Researcher: The target is a bacterial SCP2 domain-containing protein, and the binder is a 93-residue helical minibinder.

Target sequence: MTYADMFSEVKGMLAGADVSDIQEHLAYQFNIIGEAEGIFYAEVKEGKLYIEPYEYFDRDVMFICTADTLFKLAKGKTDPVLAFTTGKLKVEGNIDKALKLGDLLARKRKG

Starting binder: SSEVKKALKKAAKHFTEAAKKSKNNPKKFSKKEARKAAEELIEELLKNDPKAYKKLKKPIFETTMAANKYPPGDAHVYKALEKLAASIKKLLQ

Modelled complex:
């Protein structure tokens, strides 16, 4: 799997997320390690979701994980706090905003 | 809920003792044992009491971050462990 394939798949998994009720600005940096390594950001701004293959310098949270871990988290196959506790996910930044991402992913899976 | 209550009691005891070790005898503090205890608690609550999990996920997350960022004897570590233990005990009331 290439970075481009991984990024395209991530956008597809997240594109349906309904963030229209979210007024808070949320900026998440993802550093993918191993296969398909690379970076991207996910941003919630004014009720809209932006996913771009660029660094977000003044981000709220940075996540570091493998592509496999990212896909499992997005599909709800693993819990974010469990992944963090076991070392599969590294997290730096705002704890409350990191936890909000888990809530957003859960909403997408129901929708 | 007897199984959830047992898991909460086991975790409260573990994190109370971990906080004491971190503060008073940091060479005896085991980050690996603390992570394993947290993992076991998370798995039990996700399975059998998601409402309790929602209340505990923040203090678990905070404790993990402190343990990753600071050495065992640092106040950030033992205070986070104390707060986690207190949060678990509150659910047992």

Where do they meet?

Modeller: On a mostly helical patch of the target, where hydrophobic V81, L82, F84, V91, I95 and L99 sit alongside acidic D79, D96 and D103. All structures and binding effects here are predictions, not measurements.

Researcher: The first binder mutant is K9E+K58R+M65E. K9 has no lasting target contact, K58 pairs with target D96 and touches L99, and M65 rests on target F84 and I95. What is the verdict?

Modeller: Predicted to be beneficial, so it becomes the template, the design we build on. R58 keeps both partners, E65 keeps only F84, and binder K57 gains a hydrogen bond to the target's L99 backbone. No single substitution can take the credit.

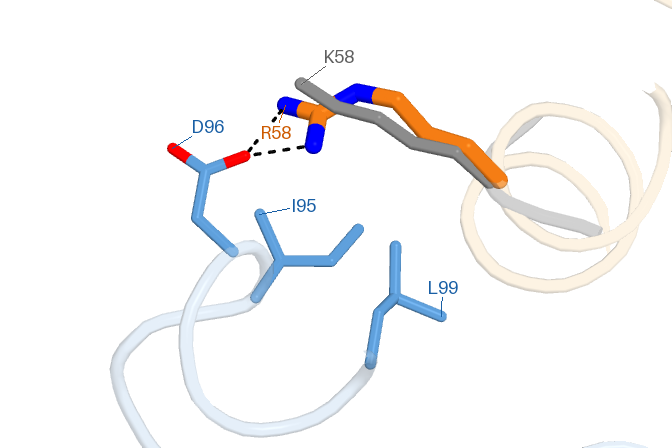
K58R is shown with the old side chain gray, the new one orange, and target I95, D96 and L99 blue. The close-ups each come from a single predicted structure, whose polar contacts are dashed; a bond that most other predictions lack is treated as absent in the text.

Researcher: Binder L91, in helix 4, makes no regular target contact. Does L91A damage binding?

Modeller: It doesn't; predicted binding is stable. Alanine is also off the interface, and the template stays.

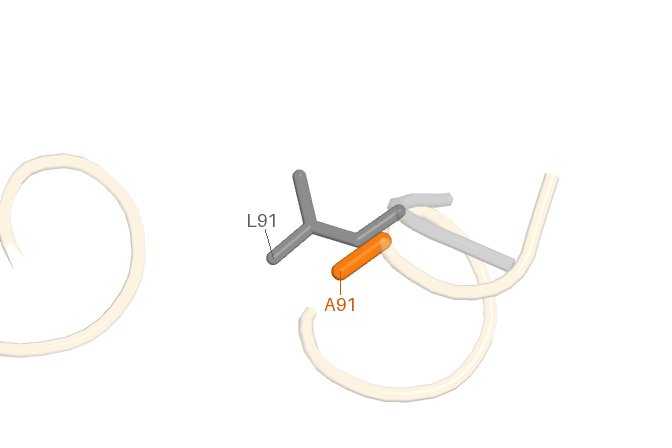
L91A is shown with no target residue near enough to draw.

Researcher: Binder I42 touches target V81, L82 and T85, R58 meets D96 and L99, and E65 meets F84. Does I42L+R58N+E65P bind worse than the template?

Modeller: Yes, far worse in the prediction, with no reliable placement on the target. Proline may disrupt helix 3 and asparagine removes a charge, but the effects can't be separated.

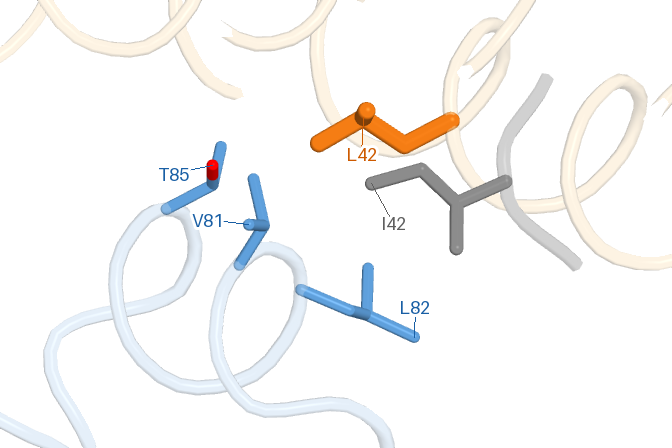
I42L is shown with target V81, L82 and T85.

Researcher: Binder F61, in helix 3, lies against target F84, V91, I95 and L99. Is F61Y tolerated?

Modeller: Yes, with computed affinity about unchanged. Tyrosine keeps those contacts, suggesting room for a hydroxyl on the ring. The template retains phenylalanine.

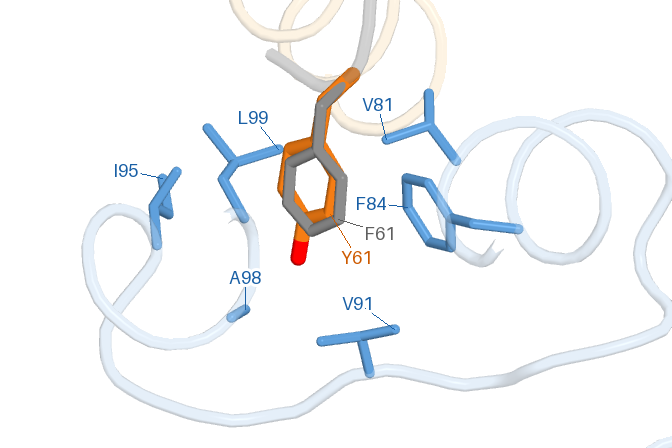
F61Y is shown among target F84, V91, I95 and L99.

Researcher: Binder K57 and R58 form salt bridges with target D103 and D96, while E62 has no stable partner. If we make K57H+R58Y+E62F, do we lose affinity?

Modeller: Yes, predicted affinity falls steeply, and no convincing complex emerges. Losing both positive charges is a plausible cause, though no substitution is isolated.

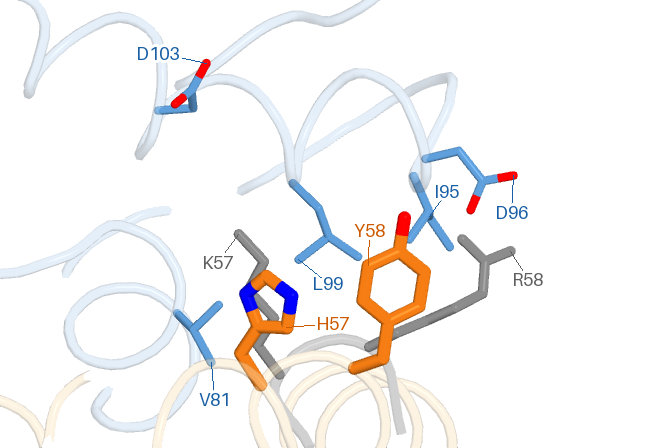
K57H and R58Y are shown with target D96, L99 and D103.

Researcher: And the verdict on E62K alone, at that unpartnered position in helix 3?

Modeller: Detrimental, as modelled. Lysine only grazes target I95, and binder K57 loses its backbone hydrogen bond. Extra positive charge might unsettle the basic side chains nearby.

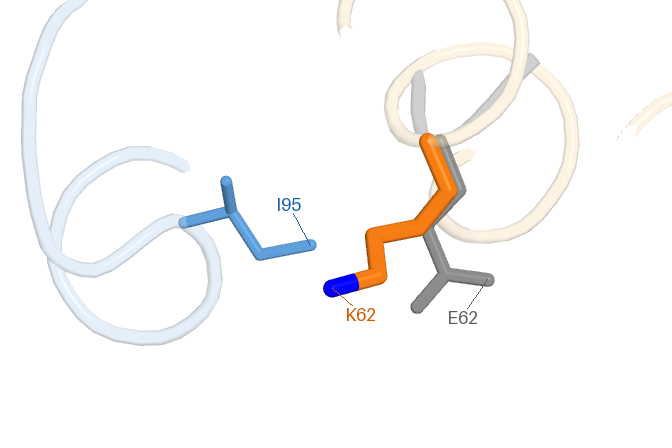
E62K is shown beside target I95.

Researcher: Binder I42, in helix 2, sits on target V81, L82 and T85. Does I42F damage binding?

Modeller: It does; predicted binding suffers badly. Phenylalanine keeps V81 and L82 but loses T85, so the ring probably fits this space poorly.

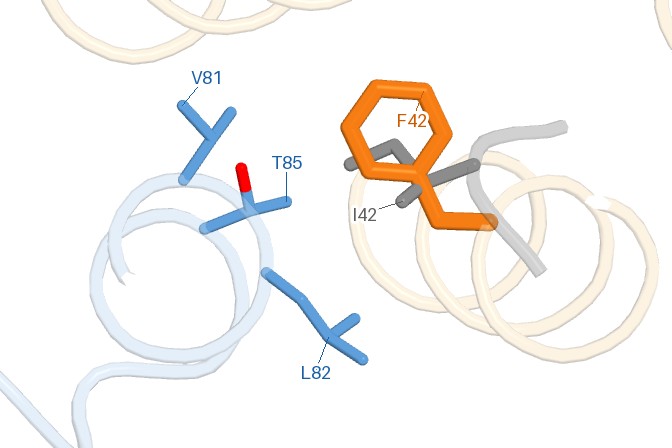
I42F is shown with target V81, L82 and T85.

Researcher: Binder R35, also in helix 2, just brushes target T85. Is the binder worse after R35I?

Modeller: No, it is predicted to bind better, and this mutant becomes the template. Isoleucine settles against T85, whose methyl group may suit a compact hydrophobic neighbour better than a long, charged one.

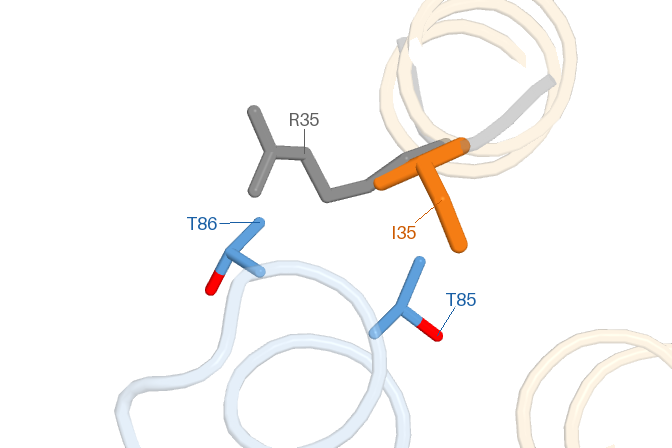
R35I is shown near target T85 and T86.

Researcher: Binder K57 bonds to the target's L99 backbone and pairs with D103. Is K57A tolerated?

Modeller: No, computed affinity is lost. Alanine only skims target V81 and L99 and makes neither polar interaction, which likely explains the cost.

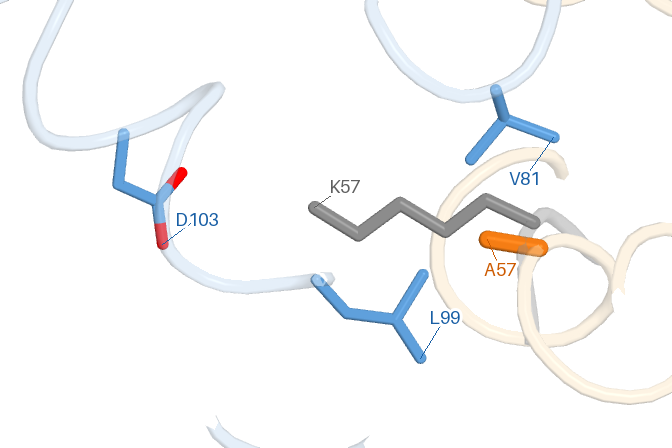
K57A is shown with target V81, L99 and D103.

Researcher: Binder T64, in helix 3, rests on target F84 and T85. If we make T64Y, do we lose affinity?

Modeller: Yes, a large drop is predicted. Tyrosine keeps both neighbours, but binder I42 loses target T85 and binder F61 loses target L99. Its bulk may shift the surrounding packing.

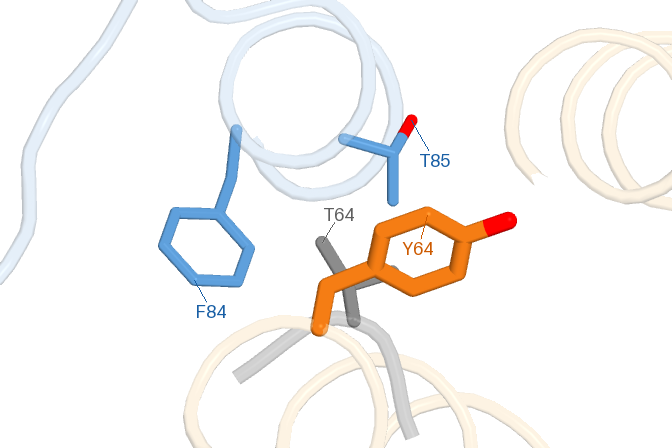
T64Y is shown beside target F84 and T85.

Researcher: Binder Y53, in helix 3, leans on target D79 and hydrogen-bonds to it. Verdict on Y53F?

Modeller: Beneficial in the prediction, and it joins the template. The hydrogen bond goes, but the ring stays against D79 and adds target V81. That hydrophobic contact may be worth more than a bond that competes with water.

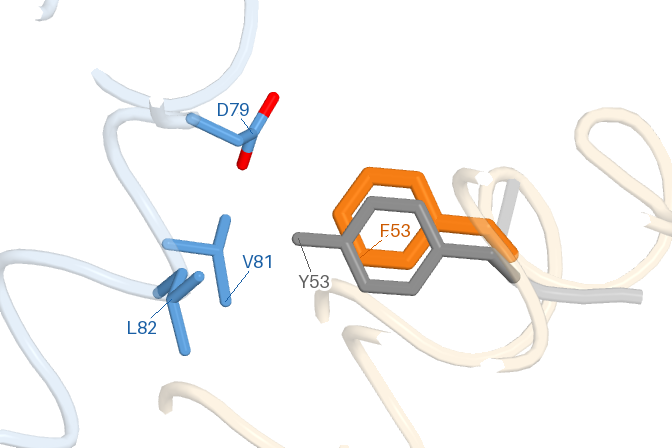
Y53F is shown with target D79, V81 and L82.

Researcher: Binder R58 pairs with target D96 and lies along L99. Does R58V damage binding?

Modeller: It does; modelled binding suffers greatly. Valine still touches L99, which points to the missing salt bridge as the cause.

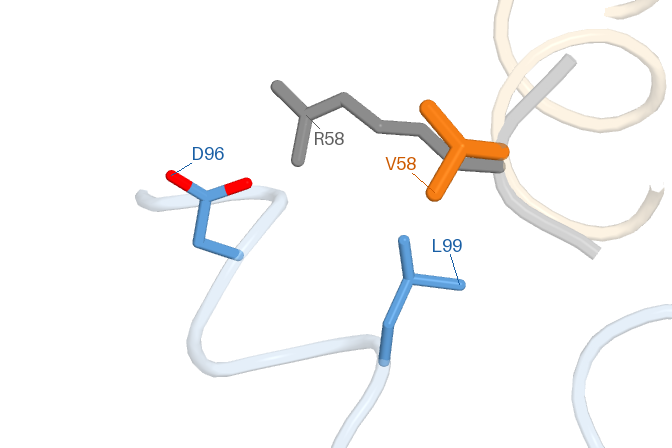
R58V is shown with target D96 and L99.

Researcher: In this template, binder I42 contacts target L82 and T85. Does I42H bind worse?

Modeller: Yes, it is expected to bind far worse. Histidine touches target V81 and L82 but loses T85, and binder F53 parts from V81. A polar ring probably sits badly among these hydrophobic side chains.

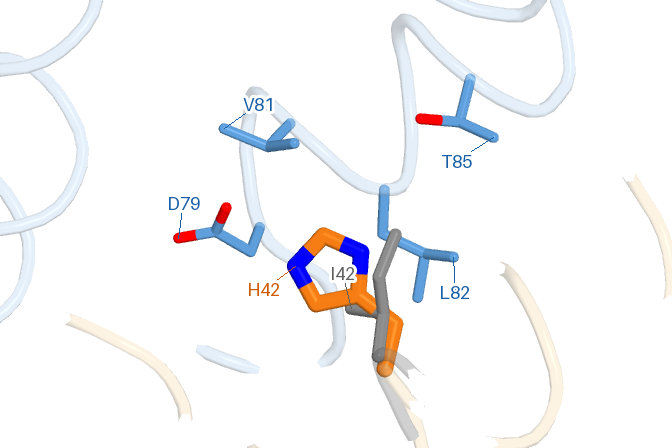
I42H is shown with target D79, V81, L82 and T85.

Researcher: Is the smaller I42V tolerated against the same target pair, L82 and T85?

Modeller: No, predicted affinity drops, though less than with either ring. Valine keeps only L82; one carbon smaller, it seems unable to reach T85.

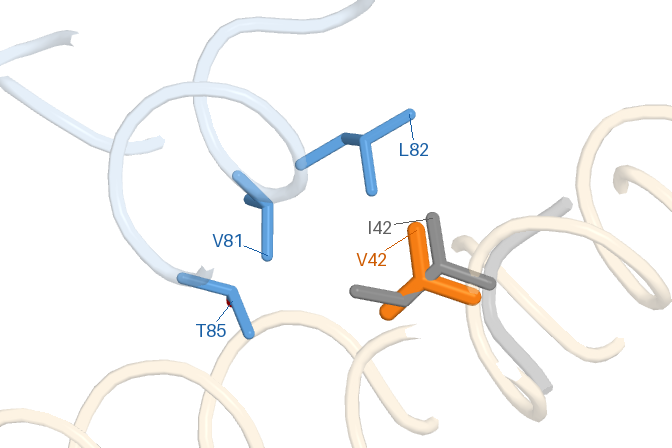
I42V is shown with target V81, L82 and T85.

Researcher: Binder L46, in helix 2, rests against target D79. If we make L46K, do we lose affinity?

Modeller: Yes, computed affinity falls. Lysine bonds to the target's T78 backbone and touches D79, without a salt bridge. Other contacts rearrange, and losses at binder E39, I42 and K57 may outweigh the gains.

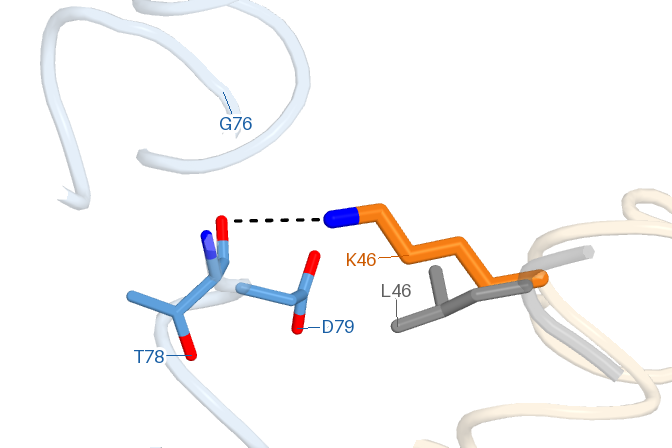
L46K is shown near target G76, T78 and D79.

Researcher: Binder E65, in helix 3, touches target F84. Verdict on E65R?

Modeller: Neutral, as predicted, so the template keeps glutamate. Arginine holds F84 and adds target I95, yet neither that contact nor the reversed charge seems to matter much.

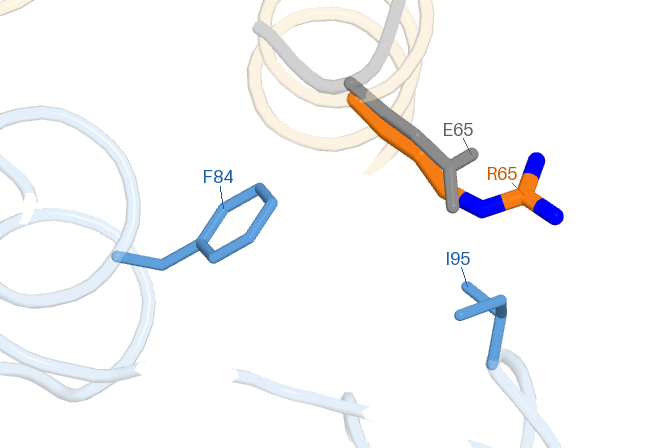
E65R is shown with target F84 and I95.

Researcher: Back to binder F61, among target F84, V91, I95 and L99. Does F61L damage binding?

Modeller: It does; the predicted loss is large. Leucine trades target V91 for V81, binder I35 leaves target T85, and binder K57 loses its backbone bond. Since tyrosine is tolerated, filling this space probably takes an aromatic ring.

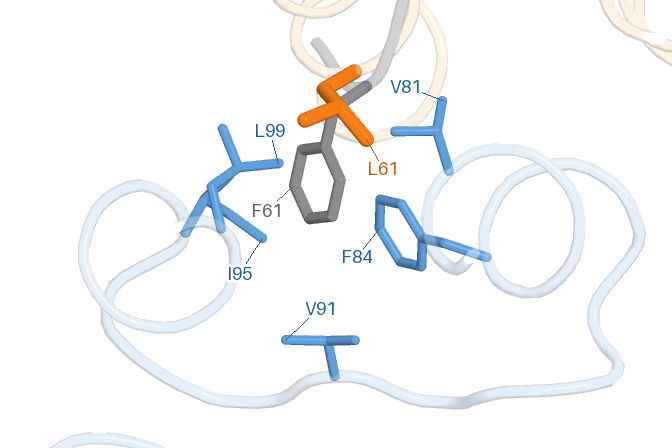
F61L is shown among target V81, F84, V91, I95 and L99.

Researcher: Binder K57 now touches target V81, besides bonding to the L99 backbone and D103. Is the binder worse after K57V?

Modeller: Yes, far worse by prediction. Valine contacts V81 and L99 but, like alanine, forfeits both polar interactions, the likely cost. The contacts don't explain why its penalty is larger.

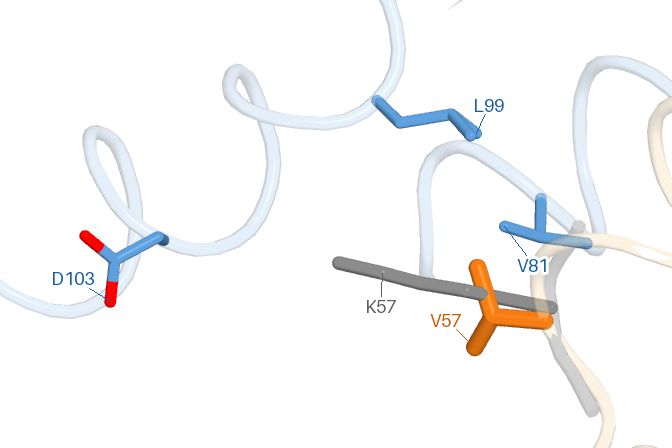
K57V is shown with target V81, L99 and D103.

Researcher: Which design is best overall?

Modeller: The one carrying K9E+R35I+Y53F+K58R+M65E. It is predicted to bind far better than the start, with a confidently modelled interface.

Final binder: SSEVKKALEKAAKHFTEAAKKSKNNPKKFSKKEAIKAAEELIEELLKNDPKAFKKLKRPIFETTEAANKYPPGDAHVYKALEKLAASIKKLLQ

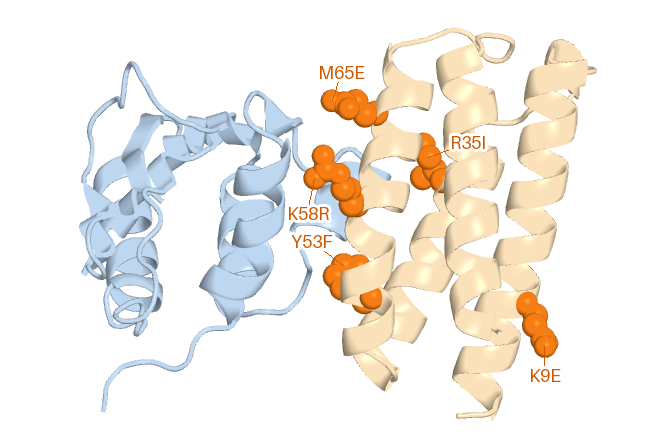
The final complex is shown with the target pale blue, the binder pale orange, and side chains that differ from the start as orange spheres.

Researcher: What does this target want from a binder?

Modeller: The predictions favor an aromatic ring at binder position 61, against target F84, V91, I95 and L99, with long, positive side chains at 57 and 58 reaching target D103 and D96. Around target V81, L82 and T85, they favor closely fitted hydrophobic residues: isoleucine at binder positions 35 and 42, and phenylalanine at 53. Binder position 65 accepts either charge. They disfavor short, uncharged residues at 57 or 58, leucine at 61, rings or valine at 42, bulky tyrosine at 64, and lysine at 46 or 62.